The target was shikimate kinase from Candidatus Melainabacteria: MNKNIVLIGLMGSGKSTIGKCLAEKTSMEFFDTDELIIQKAGKPISKIFEDAGEPFFRDLESEAIEEVSKKQNAVISTGGGAVLRDENMENLKKSGILFFLQASPETLYERVKDDKSRPLLRGDDPAGILRRILIARTPFYEQANFNINTENSTVEQVCEEILRLYYGHSN

The starting design was an 82-residue minibinder: MSEEERRKFLLDVALDLFAVATAREGLAYDEIAERVRESGPEELRELVREFLPPGRELSDEEAEEFREVVEEAKKAEFLWGY

Structure prediction before any mutation:
Amino acid sequence: MNKNIVLIGLMGSGKSTIGKCLAEKTSMEFFDTDELIIQKAGKPISKIFEDAGEPFFRDLESEAIEEVSKKQNAVISTGGGAVLRDENMENLKKSGILFFLQASPETLYERVKDDKSRPLLRGDDPAGILRRILIARTPFYEQANFNINTENSTVEQVCEEILRLYYGHSN
Amino acid sequence: MSEEERRKFLLDVALDLFAVATAREGLAYDEIAERVRESGPEELRELVREFLPPGRELSDEEAEEFREVVEEAKKAEFLWGY
């Protein structure tokens, strides 16, 4: 079984932290598609959006996903919006087992609130923005093979659950 | 309504529009914003009607402010969701 482990979900769900833990425990390579996009563009994602807009970012994202989907036995973390394009999901599912990392919008916000790169809207409810995004995208995220609730779980506990499901699914 | 109340009202409408368009059509936030930007007054009223209380319409002033609110919401939605 040479399937990838693919992590999907919003920012703050722990995709990078969990992904690195999984890669270490399995000796698999770790790929983060957002990092690949940054490397290819030579600038942060916020600057890509400012300079060229969202459609251009989504094209770079699809290219990164196509590239990592050709790997075997890798841990792949994707951006929160990767699931919005059917071609991305097709590529990821073809080569991997998908795990949706879930947490409440409040928990997601608490995990990322110190990152000042994101604007607050007047109305002062950043968890509200995450709630609306999560609700809108839940049907897309639930196309994953497994939903993993990370609320009140340690990184180690989440990693152990994912590996149990990954090896059980493989058999 | 106060300026603050009007802005929060328009922001809620914009965020609901983004959420529903994403869920139903899978649209990127830029695409949703472009639809608003290209809409004339009648098209804009139709586009937002389901997110307003029954019988409520945006005034001309609210519609103009709404276009600005949508552009700001687009940036926030992208940066929180990418």

All structures and effects on binding described here were computed, and none was measured.

## Variant 1

A23G/W80F changed the binder's Ala23, which grazed target Ala136 and Phe140, and its Trp80, which lay against target Met11, Tyr109, Val112, Arg118, Ile129 and Leu130 and hydrogen-bonded to the Pro119 backbone. Predicted affinity decreased.

The binder shifted, with Gly23 forming a backbone hydrogen bond to target Leu84. Phe80 gained target Leu121 but lost Met11, Tyr109, Val112 and the hydrogen bond, while binder Asp16 lost its salt bridge to target Arg132. Either the smaller ring or a helix loosened by glycine could have been responsible.

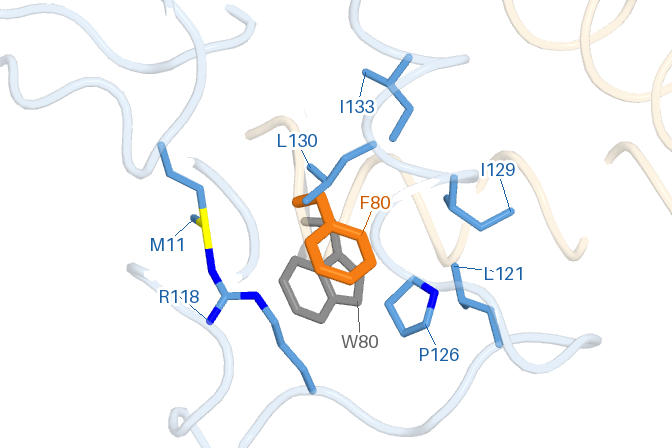
W80F near target Met11, Arg118, Leu121 and Ile129, with the old side chain gray, the new one orange and target residues blue. Each close-up shows one of several predicted models, with close polar atoms joined by dashes; the text follows the consensus of the predictions, so the two can differ.

## Variant 2

In A23K/F78D/G81A, Ala23 changed along with binder Phe78, which nestled among target Ile45, Phe49, Glu54 and Phe57, and binder Gly81, whose backbone hydrogen-bonded to the target's Gly81 and Arg137. By the model, this variant was far less likely to bind.

It had no reliable placement on the target. Aspartate would bring charge into a largely hydrophobic patch, next to an acid, though the other substitutions may have contributed.

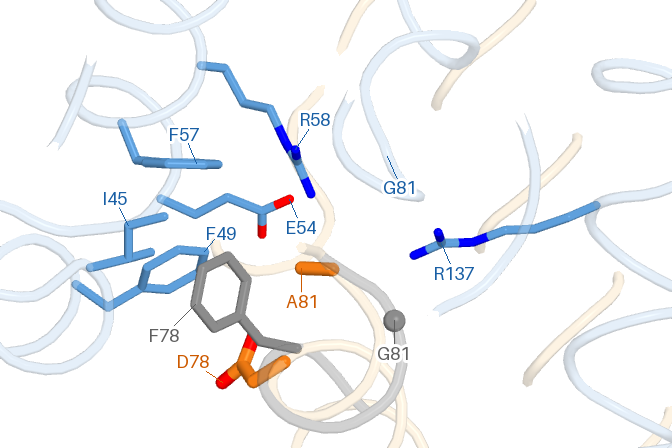
G81A and F78D with target Ile45, Phe49, Phe57 and Arg137.

## Variant 3

R7L/A19R altered the binder's first helix, where Arg7 rested against the like-charged target Arg122 and Ala19 brushed target Arg132 and Ala136. The pair was expected to hurt badly.

The model could not settle on a complex. A long, positive side chain beside target Arg132 may have outweighed any relief from removing the charge at position 7.

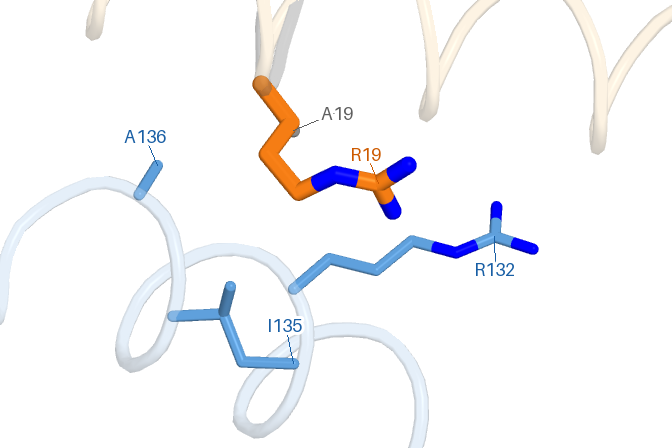
A19R laid onto the earlier design's pose, near target Arg132, Ile135 and Ala136.

## Variant 4

L11A/L79R replaced two binder leucines. Leu11 touched target Leu121, while Leu79 touched target Ser46 and Pro119 and hydrogen-bonded through its backbone to Arg118. Predicted affinity fell sharply.

No dependable pose emerged. Arg79 could have been repelled by target Arg118, and alanine offered less hydrophobic surface at position 11.

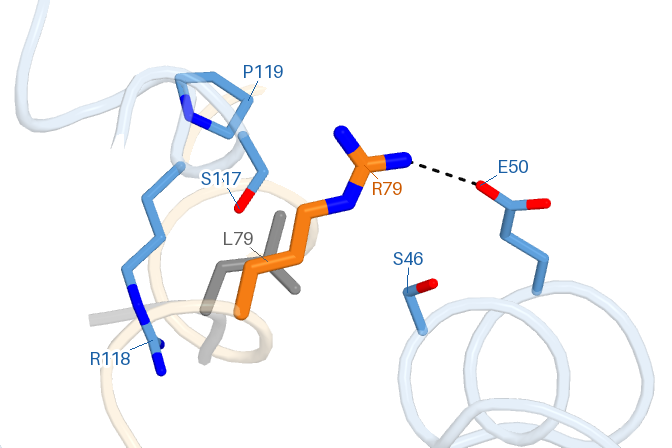
L79R near target Ser46, Arg118 and Pro119.

## Variant 5

A28P/E77R/F78L involved Phe78 and two more binder residues: Ala28, in a loop against target Glu54, and Glu77, against target Ile129 and Ile133. The variant was much less likely to bind, by the model.

Its position was too uncertain to read contacts from. Leucine may have filled the aromatic patch poorly, but a stiffened loop or the reversed charge could also explain the result.

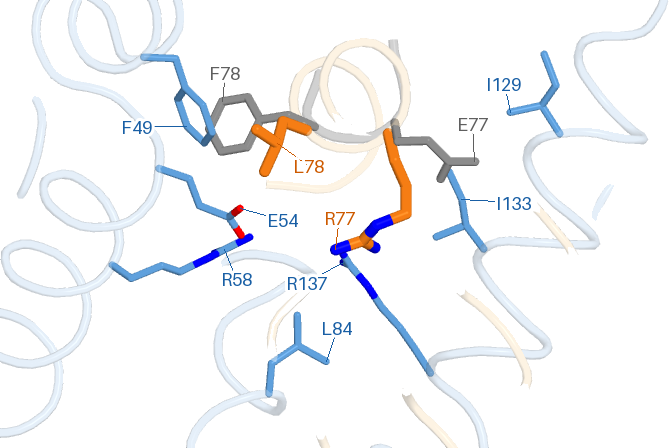
F78L and E77R with target Phe49, Glu54, Ile129 and Ile133.

## Variant 6

E4W/A28N/D30E/E77Q revisited Ala28 and Glu77. It also changed binder Glu4, which had no consistent contact, and Asp30, which touched target Pro55 and hydrogen-bonded with Glu54 despite their shared charge. The computed result was a large drop in affinity.

With several substitutions and no credible complex, the cause could not be identified.

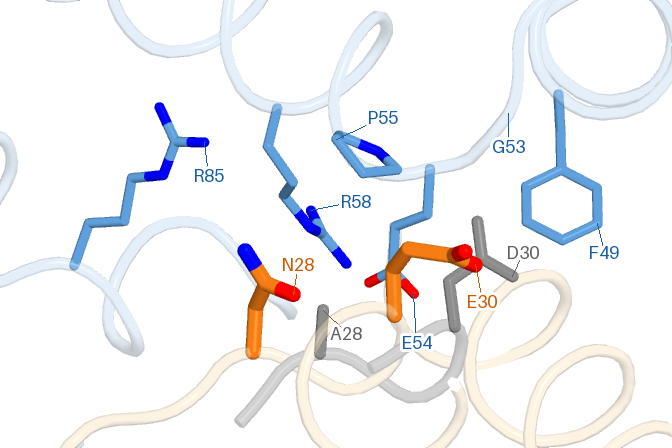
D30E and A28N near target Gly53, Glu54 and Pro55.

## Variant 7

G26Y/D30Y put tyrosines in place of binder Asp30 and Gly26, a loop residue that skimmed target Leu84 and Phe140. These substitutions were expected to hurt.

Tyr26 reached target Pro139 and Phe140, and Tyr30 lay against Glu54 and Arg58. However, the hydrogen bonds from position 30 disappeared, as did the backbone bond from binder Tyr29 to target Glu54. The added packing, and a different Tyr29 bond to Glu54, apparently did not compensate.

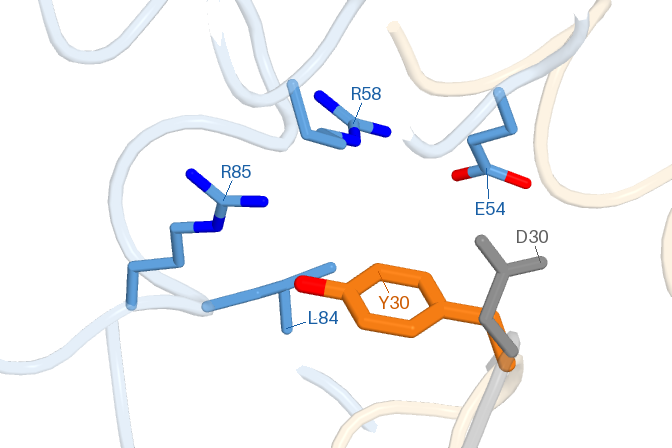
D30Y near target Glu54 and Arg58, with the old binder laid onto the new pose.

## Variant 8

E25K/D30E reversed the charge of binder Glu25, which made no lasting target contact, and lengthened Asp30 beside target Glu54 and Pro55. Predicted affinity increased, and this became the working design.

Lys25 also stayed clear of the target. Glu30 kept a backbone hydrogen bond to target Glu54 without the close approach of like charges. Elsewhere, binder Lys8 gained a salt bridge to target Asp124, and binder Arg7 no longer crowded target Arg122. Better electrostatics was a plausible reason, although neither substitution was tested alone.

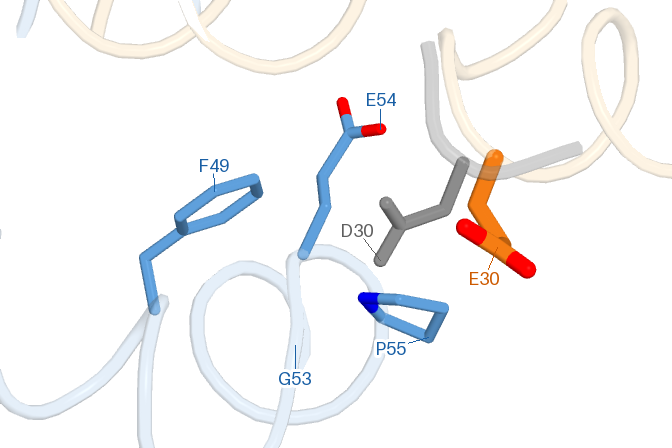
D30E with target Gly53, Glu54 and Pro55.

## Variant 9

D12I/A23R/L79S replaced binder Asp12, which formed salt bridges with target Arg122 and Arg132, Ala23, now resting on target Ala136, and Leu79, beside target Ser46 and Pro119. By the model, binding became far less likely.

No trustworthy pose was found. Isoleucine could not preserve the salt bridges, and arginine may have been too bulky for position 23.

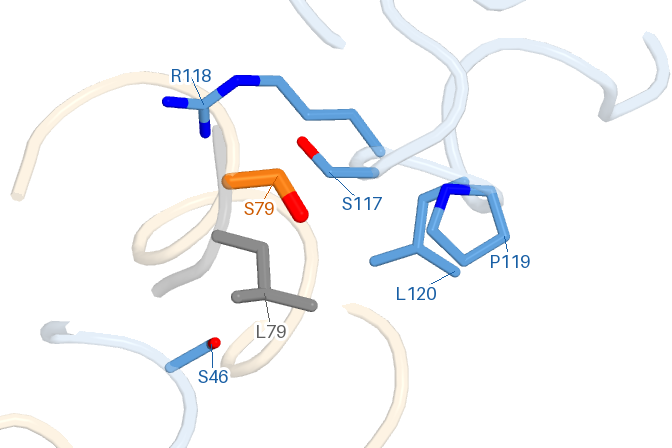
L79S near target Ser46, Arg118 and Pro119.

## Variant 10

L15F/L79R paired arginine at position 79 with a change to binder Leu15, which sat against target Leu121, Ile129 and Arg132. The combination was expected to hurt severely.

The binder's placement was unresolved. Repulsion from target Arg118 was again possible, as was crowding by the ring of Phe15.

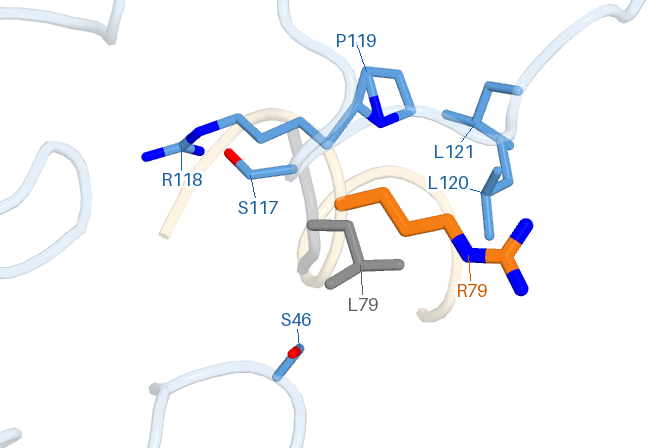
L79R with target Arg118, Pro119 and Leu120.

## Variant 11

L15R/E77D/L79R changed the same two leucines and shortened binder Glu77, next to target Ile129 and Ile133. A steep decrease in affinity was predicted.

The model gave no convincing complex. Both new arginines would lie near target arginines, Arg132 and Arg118, suggesting a poor match of charges.

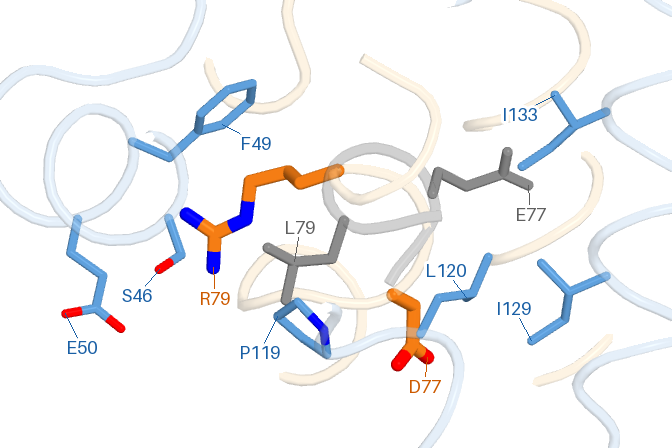
L79R and E77D near target Ser46, Pro119, Ile129 and Ile133.

## Variant 12

L11A/A73S altered binder Leu11, now touching target Leu121 and Arg122, and Ala73, at the fringe of target Leu121. Modelled binding was far less likely.

The pose could not be established. Both substitutions reduced hydrophobicity near target Leu121, but these modest contacts hardly explained so large an effect.

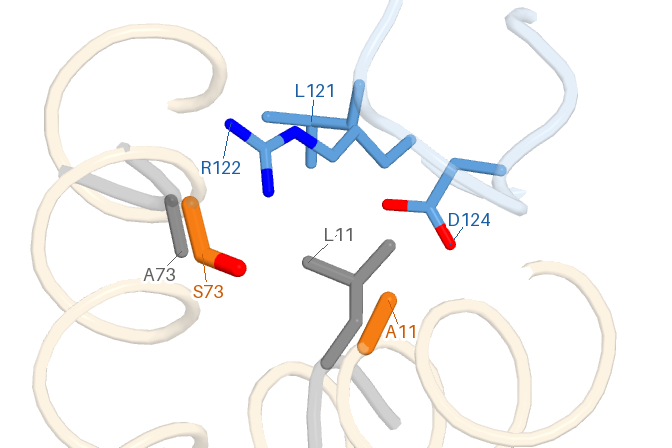
L11A and A73S with target Leu121, Arg122 and Asp124.

## Variant 13

G26Q/E72L changed two peripheral binder residues, Gly26 near target Leu84 and Phe140, and Glu72, which grazed target Leu121. Predicted affinity went down.

Neither new side chain held a contact. Binder Trp80 gained some packing, but Lys8 lost its salt bridge to target Asp124, so the effect may have been indirect.

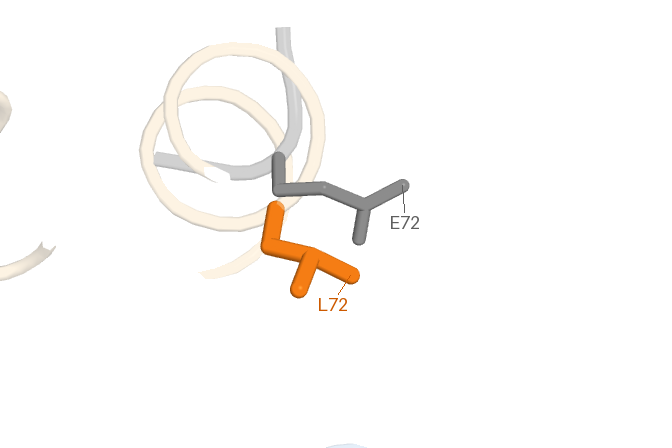
E72L, with no target residue close enough to be drawn.

## Variant 14

F78M/G81A/Y82R altered the binder's C-terminal end. Besides Phe78 and Gly81, it replaced Tyr82, which lay against target Asp34, Ile45 and Phe57 and made backbone hydrogen bonds with target Gly80 and Gly81. The set was expected to hurt greatly.

No stable placement was obtained. Removing both aromatic rings may have weakened the packing, and a methyl group at binder position 81 may have obstructed the close backbone pairing.

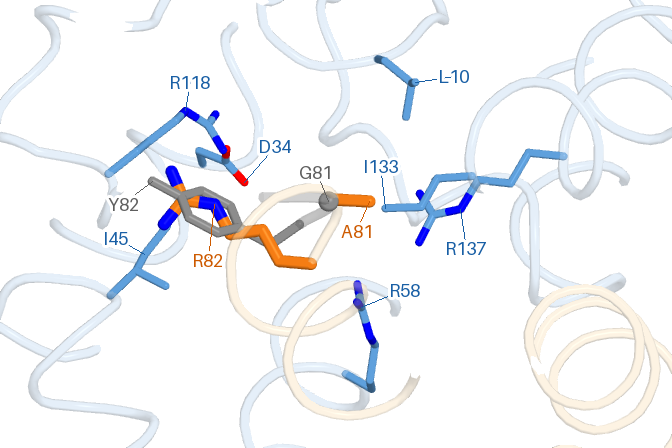
Y82R and G81A near target Asp34, Ile45, Arg118 and Arg137.

## Variant 15

E77S/L79E/Y82K replaced binder Glu77, against target Ile129 and Ile133, Leu79, against target Ser46, Arg118 and Pro119, and the terminal Tyr82. This variant was more likely to bind, by the model, and became the working design.

Ser77 only brushed the isoleucines, and Glu79 touched target Pro119. Lys82 met target Met11 and kept the backbone bonds to the target glycines. Binder Ala19 settled against target Arg132 and Ile133. The new side chains packed less, so their contacts did not explain the gain; moving an acid away from hydrophobic residues and toward target Arg118 may have helped.

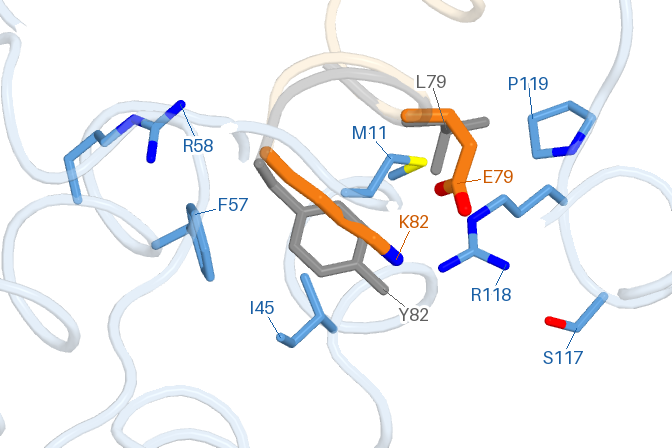
Y82K and L79E with target Met11, Arg118 and Pro119.

## Variant 16

A28P/A76K/S77L/K82Y changed binder Ala28, barely reaching target Glu54 and Pro55, Ala76, against target Leu121, and the newly introduced Ser77 and Lys82. The prediction was for lower affinity.

Pro28 made no regular contact, Lys76 touched target Leu121 and Ile129, and Leu77 touched Ile133. Tyr82 recovered its packing and hydrogen-bonded to target Arg118. Meanwhile, binder Leu15 and Ala19 lost target Ile129 and Ile133, respectively, suggesting that the larger side chains at 76 and 77 displaced the first helix.

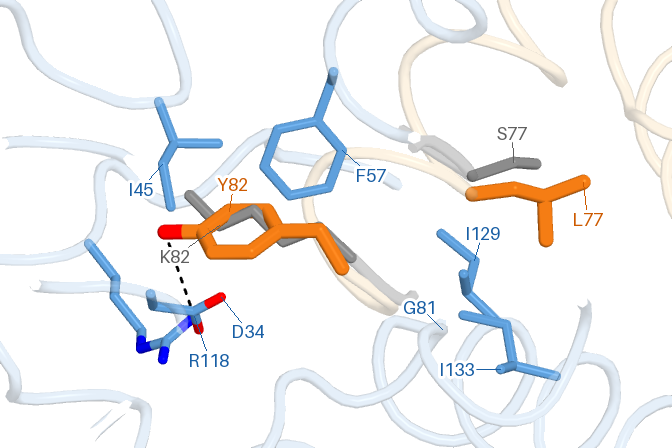
K82Y and S77L with target Asp34, Phe57, Arg118 and Ile133.

## Variant 17

L11K/K74M/W80F/K82Y replaced binder Leu11, by now out of steady contact, Lys74, which grazed target Phe49, Trp80, in the pocket around target Met11 and Leu130, and Lys82, beside target Met11. Predicted affinity rose, making this the working design.

Lys11 remained free of the target, while Met74 and binder Tyr29 packed against target Phe49. Phe80 fitted among target Met11, Leu121, Pro126, Ile129 and Leu130, and Tyr82 lay against Asp34, Ile45, Phe57 and Arg118. Improved hydrophobic packing was a reasonable explanation. W80F and K82Y had each appeared in a variant predicted to be weaker, so their effects could not be judged apart from the accompanying substitutions.

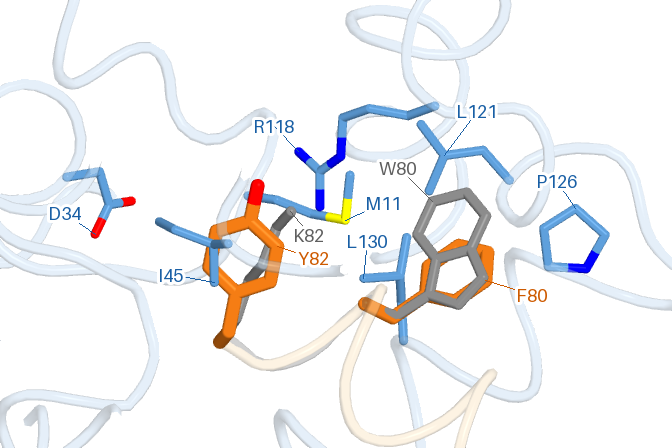
W80F and K82Y with target Met11, Asp34, Ile45, Leu121 and Leu130.

## Variant 18

E30R/E79D changed two binder glutamates. Glu30 touched target Gly53 and hydrogen-bonded to the backbone of the like-charged Glu54. Glu79 now formed a salt bridge and a backbone hydrogen bond with target Arg118, hydrogen-bonded to Ser46 and touched Leu120. The variant was less likely to bind, by the model.

Both new residues made only glancing contacts, Arg30 with target Phe49 and Gly53, and Asp79 with Met11 and Leu121. Aspartate was probably too short to maintain the polar network, and arginine formed no salt bridge with target Glu54.

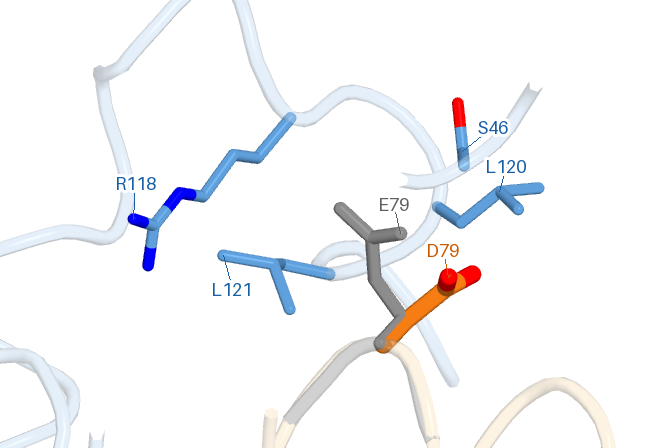
E79D near target Ser46, Arg118, Leu120 and Leu121.

## The final design

Variant 17 was the best overall, carrying L11K/E25K/D30E/K74M/E77S/L79E/W80F. Its interface was modelled with confidence, and its predicted affinity was far above that of the starting design.

Final sequence: MSEEERRKFLKDVALDLFAVATARKGLAYEEIAERVRESGPEELRELVREFLPPGRELSDEEAEEFREVVEEAMKASFEFGY

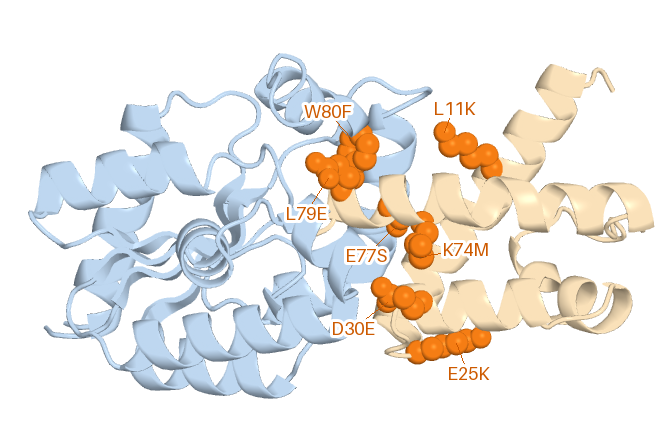
The final complex, with the target pale blue, the binder pale orange and side chains that differ from the start as orange spheres.

## What the predictions favored

The binder's C-terminal residues carried much of the interface. The predictions favored Phe78 against target Ile45, Phe49 and Phe57, with Met74 alongside, and an aromatic ring at position 80 near target Met11, Ile129 and Leu130. Glu79 had the charge and reach for target Arg118 and Ser46. Binder positions 81 and 82 paired their backbones with the target's Gly80 and Gly81, with glycine preferred at 81 and either tyrosine or lysine accommodated at 82.

On the first helix, the favored pattern was Asp12 and Asp16 facing target Arg132, Lys8 facing target Asp124, Leu15 against target Ile129, and small residues at 19 and 23. Binder Tyr29 and Glu30 held target Glu54 through hydrogen bonds involving backbone atoms.

The predictions argued against arginine at binder positions 15, 19 or 79, bulk at 23, 76 or 77, aspartate at 79, and replacing Gly26, Phe78 or Gly81. Because every variant combined substitutions, these preferences remained inferences about individual positions.